User: The target is UPF0235 protein ZRA01_07530, from Betaproteobacteria: MSWYAQAADGSLILTLHIQPGARKTEIAGLHGGALKIRLAAPPVDGKANAALLGFLAKTCGVSKSAVELISGDSSRAKRVRLRGADLDRVAGLAGD

The starting antibody Fv is: VH: EVTLKESGPALVKPTQTLTLTCTFSGFSLSTEGMFVGWIRQPPGKALEWLANINWNDEKFYNPSLKNRLTISKDTSKNQVVLTMTNMDPVDTATYYCARVEDRGHDVWGQGTMVTVSS VL: DIQMTQSPSSLSASVGDRVTITCLASEDKPFLVAWYQQKPGKAPKLLIYANDILHSGVPSRFSGSGSGTDYTLTISSLQPEDFATYYCQQNNPRTHTFGGGTKVEIK

Predicted starting complex, target first:
């Protein structure tokens, strides 16, 4: 299963595995069918989720309003929608 | 409330061009990420996707039918129009329009039956 | 183009049975799968999108799963109102291919 897919409207849907409480926010490669992200935020769902969406917006070169959590509010396994992101840039995030 | 309604002729003769209009309300095709599409279903048979048009006037067609299909929109009237040339009895079907967004075809019209016969 | 081969084409089951419907995609590409329910004389209704997310108002007895080329719709405990034909659909911005449908008949 690919960790990203293109939705019917051209937006991208990401499948993520989140490790909160890290020293530094970073992409840590693939973990099963998900992109693993270590997140420098406390494991308080609202604050960790906000930090995650901000990191993805910056990393993918889109505004914060173009990034939406669509599942996994209280879970390490999250689905996120990106609007207007470059497919090649996003696909390359796993690219070690 | 989002609604869509198909309109057009109930009967078309072979070789004629079919023109169908989808009139919708409750959303705008000027909204980023919004598509409207057409799907048909011959009696007793499977659904077949025909075409989509989006807010940015990009058009997408079923490759097996692309030479016969033209889709267009009038955003100010909340209308999408499908034209299908060279109709044949095998094109007899119920034709649906539907809203399309990231979830797929999430709201459908009631459909209009088009019969192609002499 | 991606084809969706849906099986079985029809089945009969009793109320309370677990029902599983499958779709095989002809290619392993990063598309998403949706599932639709269609009752006789009615337009289809979206049940599941993005492979496994329930659409608003859909009962929890419906679930979707799958990866790569293999996708399934499961009804954990079939109810009388679940008599319908079910369709899978692959979605990407360029094409939207439906499976052939599965007619579910309740004994």
């Amino acid at each position: 299963m690919s960790w990203y897919a293109q939705a019917a409207d051209g937006s991208l849907i990401l499948t993520l595995h989140i490790q909160p409480g890290a020293r530094k926010t970073e992409i840590a490669g693939l973990h099963g069918g998900a992109l693993k992200i270590r997140l420098a935020a406390p494991p308080v769902d609202g604050k960790a989720n906000a930090a995650l969406l901000g990191f993805l917006a910056k990393t993918c070169g889109v505004s914060k309003s173009a990034v939406e959590l669509i599942s996994g509010d209280s879970s390490r396994a999250k689905r996120v929608r990106l609007r207007g992101a470059d497919l090649d840039r996003v696909a390359g995030l796993a690219g070690d | 409330e989002v609604t869509l309604k198909e309109s057009g002729p109930a009967l078309v003769k072979p070789t004629q061009t079919l023109t169908l209009t989808c009139t919708f309300s409750g959303f705008s095709l000027s909204t980023e990420g919004m598509f409207v599409g057409w799907i048909r279903q011959p009696p007793g048979k499977a659904l077949e996707w025909l075409a989509n048009i989006n807010w940015n006037d990009e058009k997408f067609y079923n490759p097996s039918l692309k030479n016969r299909l033209t889709i267009s929109k009038d955003t100010s009237k909340n209308q999408v129009v499908l034209t299908m040339t060279n109709m044949d009895p095998v094109d007899t079907a119920t034709y649906y329009c539907a809203r399309v967004e990231d979830r797929g075809h999430d709201v459908w019209g009631q459909g209009t039956m088009v019969t192609v016969s002499s | 183009d991606i084809q969706m081969t849906q099986s079985p084409s029809s089945l009969s089951a009793s109320v309370g049975d677990r029902v599983t419907i499958t779709c095989l995609a002809s290619e392993d590409k990063p598309f998403l799968v949706a599932w639709y329910q269609q009752k006789p004389g009615k337009a289809p209704k979206l049940l599941i999108y993005a492979n496994d997310i329930l659409h608003s108002g859909v009962p929890s007895r419906f679930s979707g799963s799958g990866s790569g080329t293999d996708y399934t719709l499961t009804i954990s405990s079939l109810q009388p109102e679940d008599f319908a034909t079910y369709y899978c659909q692959q979605n990407n911005p360029r094409t939207h291919t439906f499976g052939g449908g599965t007619k579910v008949e309740i004994k």

Where do they meet?

Model: The Fv covers the target's N-terminal strands and their connecting turn at Ala8 and Asp9. Nearby, VL Asp52 forms a salt bridge with target Arg79, and VH Asp102 with target Arg81. Numbering is sequential along each chain. All structures and binding effects here are computed, not measured. Each mutant is compared with the reference, the best design so far.

User: What does leucine in place of VL Pro93 do?

Model: It ranks worse. This CDR-L3 proline rests against target Gln6 and Gly10. Leucine is bulkier and frees the backbone, but the mutant cannot be placed reliably, so its contacts are unknown.

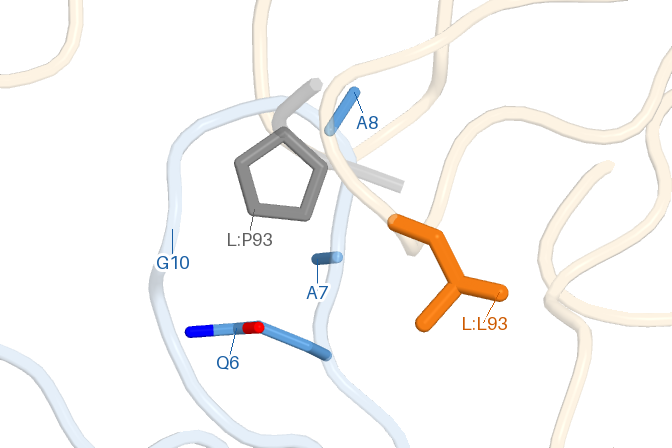
Leucine (orange) in place of VL Pro93 (gray), overlaid on the reference pose, with target Gln6, Ala7, Ala8 and Gly10 (blue). Throughout, dashed lines are the polar contacts of just the one model drawn; the text follows the consensus of the predictions, so the two can differ.

User: And tyrosine in place of VH Gly104?

Model: The calculation disfavors it. The glycine, in CDR-H3, only grazes target Ala8. No dependable pose emerges for tyrosine; perhaps the loop needs glycine's flexibility or has no room for a ring.

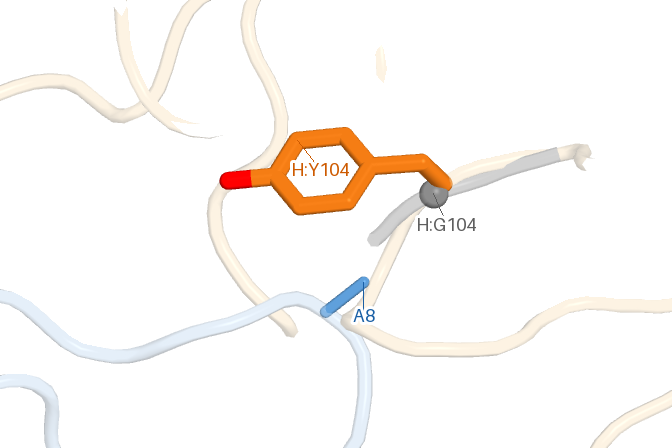
Tyrosine in place of VH Gly104, overlaid on the reference pose beside target Ala8.

User: Glutamine in place of VL Asp52?

Model: That is a predicted loss. The mutant's placement is uncertain, but a neutral amide cannot keep this CDR-L2 aspartate's salt bridge to target Arg79, which is the likely cost.

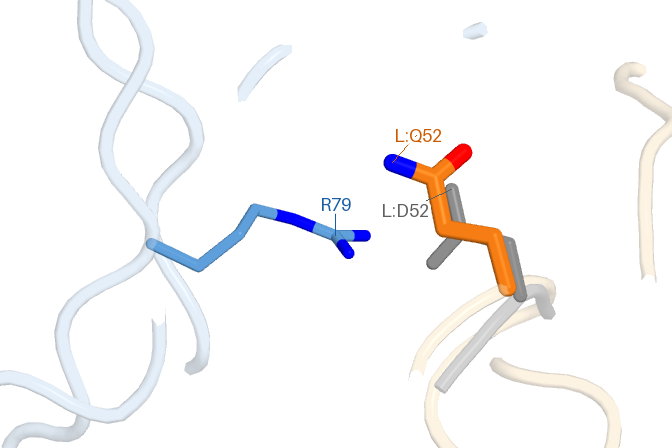
Glutamine in place of VL Asp52, with target Arg79.

User: What about lysine in place of VH Phe35?

Model: It is predicted to diminish binding. The CDR-H1 phenylalanine lies against target Asp9. Lysine could in principle pair with that acid, yet the model settles on no clear arrangement, suggesting that the ring's packing is worth more.

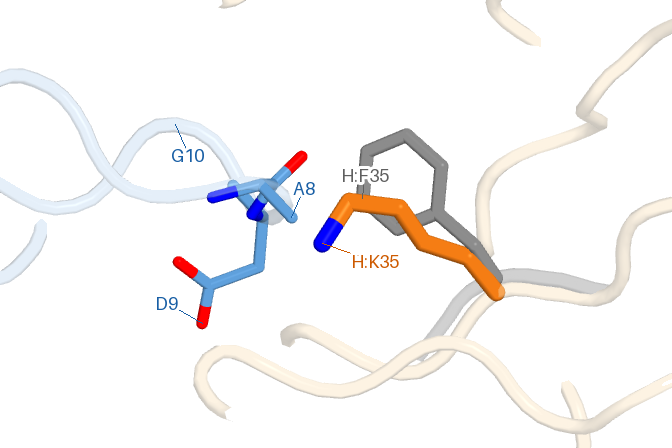
Lysine in place of VH Phe35, overlaid on the reference pose near target Ala8, Asp9 and Gly10.

User: Serine in place of VL Asp52?

Model: This ranks worse, with no trustworthy pose. Serine is small and glutamine longer, but both remove the charge facing target Arg79, so the salt bridge appears to matter.

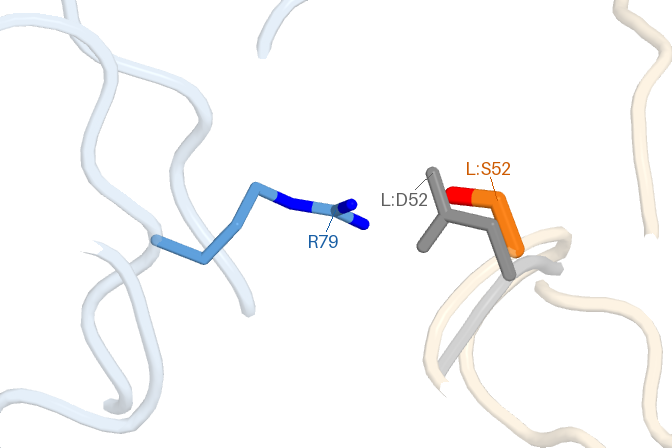
Serine in place of VL Asp52, with target Arg79.

User: How does threonine in place of VH Glu101 fare?

Model: It ranks far better and becomes the reference. Either residue at this CDR-H3 position only brushes target Ala8 and Asp9, so direct contacts do not explain the difference. Removing a negative charge near Asp9 may ease repulsion.

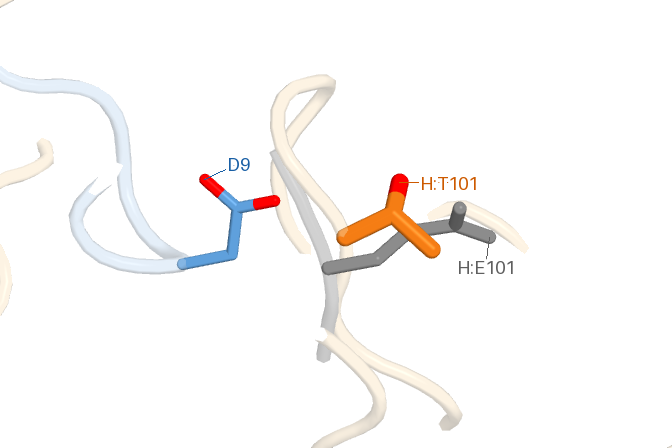
Threonine in place of VH Glu101, with target Asp9.

User: Tryptophan in place of VL Leu32, together with aspartate in place of VL Asn91?

Model: The pair brings a large predicted loss. Leucine, in CDR-L1, nestles against target Ala5, Ala7 and Ile13. Tryptophan hydrogen-bonds to the Ala5 backbone and reaches Arg79, but gives up Ala7. In CDR-L3, aspartate touches target Ala8 as asparagine does, while adding charge near an acidic turn. Either bulk or charge could be responsible.

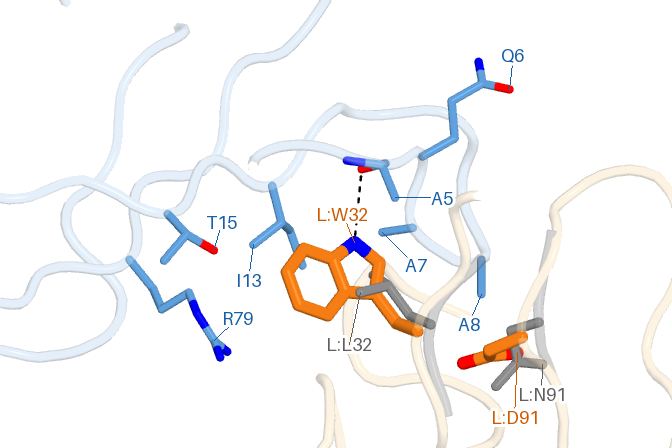
Tryptophan in place of VL Leu32 and aspartate in place of VL Asn91, with target Ala5, Ala7, Ala8, Ile13 and Arg79.

User: And glutamine in place of VL Leu32?

Model: It is disfavored by the calculation. Glutamine keeps target Ala5 and Ile13 but loses Ala7, and a hydrogen bond from the VH Asp102 backbone to target Asp9 disappears. A polar amide probably suits this hydrophobic patch poorly.

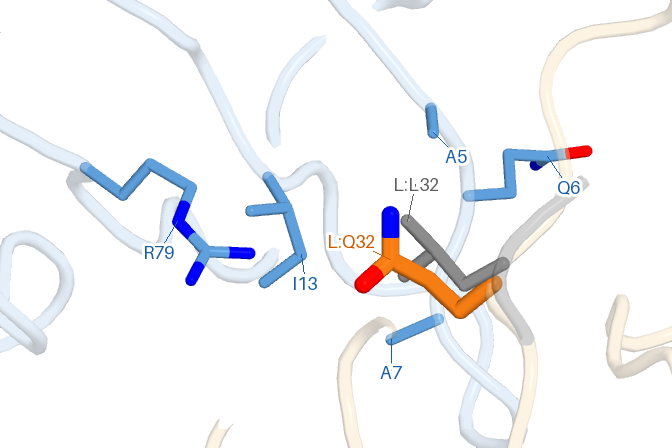
Glutamine in place of VL Leu32, with target Ala5, Ala7 and Ile13.

User: Tyrosine in place of VL His96?

Model: The mutant ranks worse. Both rings sit against target Ala8 from CDR-L3, and tyrosine adds a hydrogen bond to its backbone. However, the VH Asp102 backbone loses its bond to target Asp9, so the larger ring may shift how the turn is held.

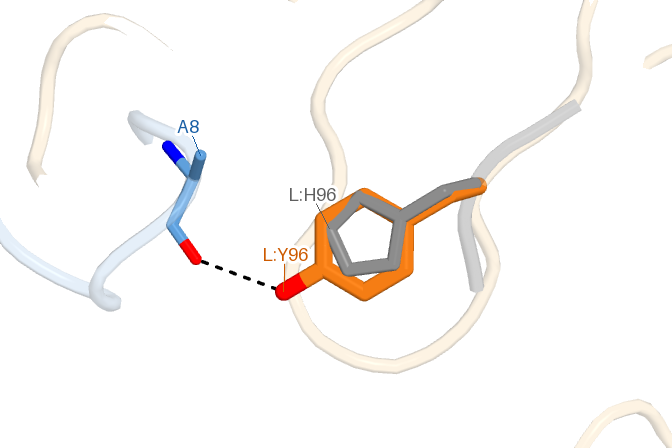
Tyrosine in place of VL His96, with target Ala8.

User: What happens with arginine in place of VH Asp102 and phenylalanine in place of VL Tyr49?

Model: Binding is predicted to diminish sharply, and the complex has no reliable pose. Arginine puts a positive charge where the CDR-H3 aspartate pairs with target Arg81, whereas the framework tyrosine only skims target Ile70. Charge reversal seems the likelier cause, though the two mutations are not separated.

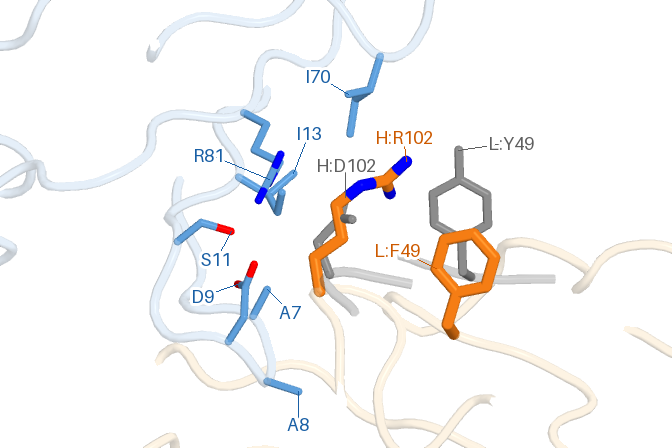
Arginine in place of VH Asp102 and phenylalanine in place of VL Tyr49, with target Asp9, Ile70 and Arg81.

User: Tryptophan in place of VH Phe35, with glutamate in place of VH Thr101?

Model: Together they rank worse. Tryptophan keeps the contact with target Asp9 and adds a hydrogen bond to its backbone, while glutamate, like threonine, hardly meets the turn. Since glutamate alone ranks far below threonine, its return could account for the result, leaving tryptophan's own effect unresolved.

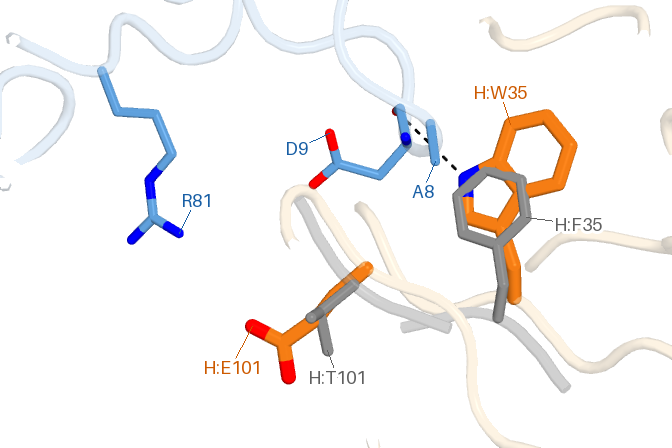
Tryptophan in place of VH Phe35 and glutamate in place of VH Thr101, with target Ala8, Asp9 and Arg81.

User: Valine in place of VL Pro93?

Model: The calculation favors it, and it joins VH Thr101 in the reference. Valine keeps target Gln6 and Gly10, reaches Asp9, and uses its backbone to hydrogen-bond with Gln6 and the Ala7 backbone. VL Asn92 now meets Gln6, and VL Pro30 trades target Ala5 for Ser2. The backbone NH that proline lacks plausibly helps, but leucine has one too, so valine's compact, branched shape probably matters as well.

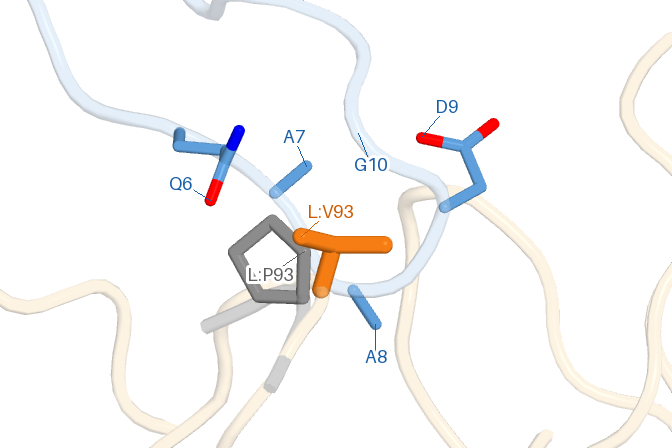
Valine in place of VL Pro93, with target Gln6 through Gly10.

User: How about tryptophan in place of VH Gly33, plus valine in place of VL Leu32?

Model: This is a predicted gain, and both enter the reference. Glycine in CDR-H1 scarcely reaches target Asp9 and Arg83, whereas tryptophan spreads over both and Gly84. Valine holds target Ala7 and Ile13 but releases Ala5, while VL Pro30 leaves Ser2 and makes a backbone-to-backbone hydrogen bond with Gln6. The added aromatic surface is a plausible contributor, but neither mutation is isolated.

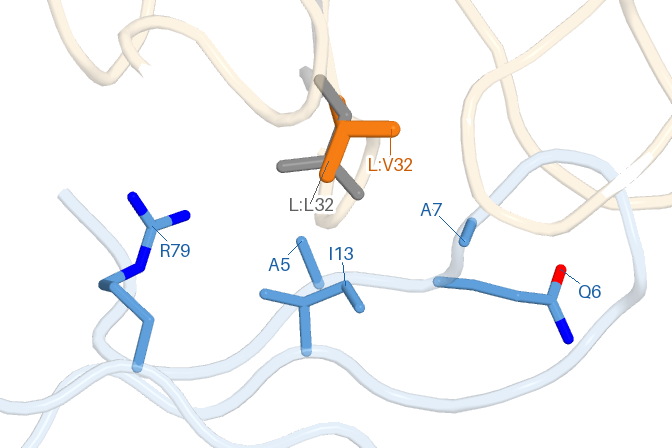
Valine in place of VL Leu32, with target Ala5, Ala7 and Ile13.

User: Methionine in place of VL Asn92?

Model: It ranks worse. Both side chains lean on target Gln6, but with methionine the neighboring VL Val93 loses its backbone bond to target Ala7. That suggests CDR-L3 slips out of alignment with the strand.

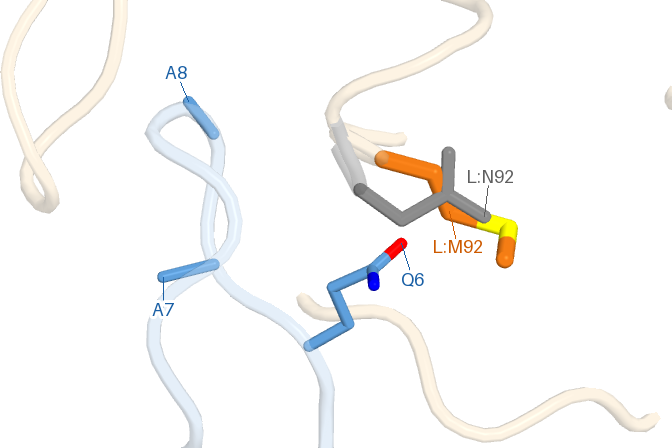
Methionine in place of VL Asn92, with target Gln6, Ala7 and Ala8.

User: And leucine in place of VH Asp102?

Model: The calculation strongly disfavors it. Leucine still contacts target Arg81, keeps the backbone bond to Asp9 and even removes a like charge beside that acid. The salt bridge to Arg81 is gone, however, and apparently outweighs that relief.

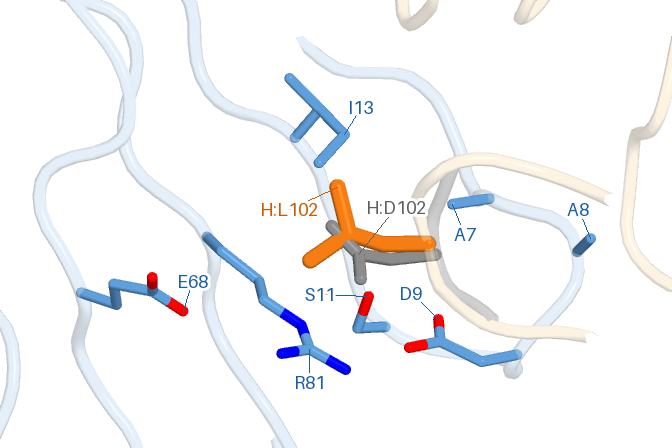
Leucine in place of VH Asp102, with target Asp9, Ile13 and Arg81.

User: Glutamate in place of VL Asn51?

Model: The ranking is essentially unchanged, and the reference keeps asparagine. At this CDR-L2 position, glutamate turns a glancing contact with target Arg79 into a salt bridge. Because VL Asp52 already pairs with that arginine, another acid may add little.

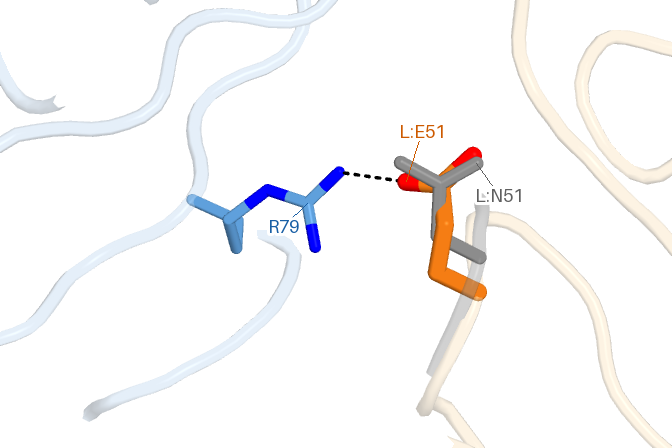
Glutamate in place of VL Asn51, with target Arg79.

User: Glycine in place of VH Trp33, with proline in place of VL Val93?

Model: That ranks far worse. Glycine gives up the broad contact with target Asp9, Arg83 and Gly84. Proline loses Asp9 and the hydrogen bonds to Gln6 and Ala7, and VL Asn92 parts from Gln6. Both reversions probably contribute, in unknown shares.

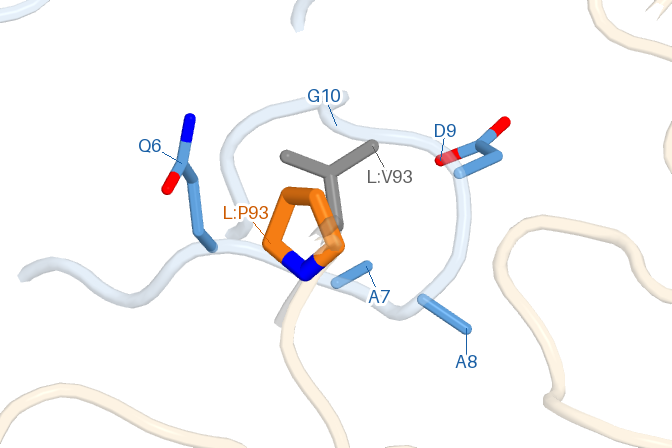
Proline in place of VL Val93, with target Gln6 through Gly10.

User: Which design ranks best overall?

Model: The one carrying VH Trp33 and Thr101 with VL Val32 and Val93. It ranks far better than the start, and its interface is predicted with confidence.

Its sequence is: VH: EVTLKESGPALVKPTQTLTLTCTFSGFSLSTEWMFVGWIRQPPGKALEWLANINWNDEKFYNPSLKNRLTISKDTSKNQVVLTMTNMDPVDTATYYCARVTDRGHDVWGQGTMVTVSS VL: DIQMTQSPSSLSASVGDRVTITCLASEDKPFVVAWYQQKPGKAPKLLIYANDILHSGVPSRFSGSGSGTDYTLTISSLQPEDFATYYCQQNNVRTHTFGGGTKVEIK

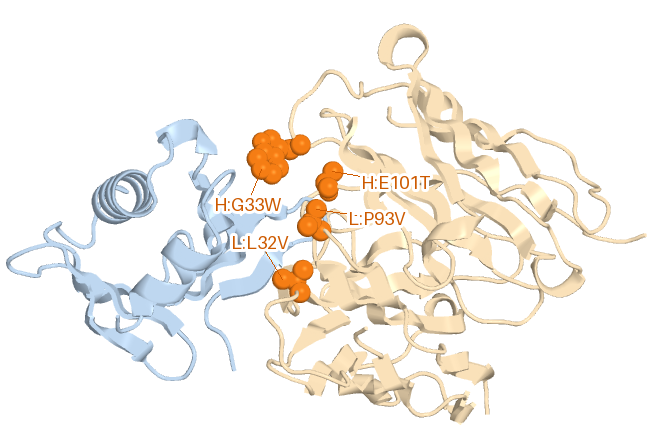
The whole final complex, with the target pale blue, the binder pale orange and side chains that differ from the start as orange spheres.

User: What does this target want from a binder?

Model: The predictions favor an acid facing each of two target arginines: VH Asp102 for Arg81 and VL Asp52 for Arg79. Around target Asp9, they favor neutral threonine at VH 101 and an aromatic ring at VH 35. Compact valine at VL 93 lets the backbone pair with the target strand. Tryptophan at VH 33, over target Arg83 and Gly84, is favored jointly with a small hydrophobic residue at VL 32, against target Ala7 and Ile13.

They argue against removing either salt bridge, placing glutamate at VH 101 or lysine at VH 35, or putting glutamine at VL 32. Tyrosine at VH 104 or VL 96, methionine at VL 92 and leucine at VL 93 all rank worse, suggesting little tolerance for extra bulk there. An added hydrogen bond or salt bridge does not by itself ensure a predicted gain.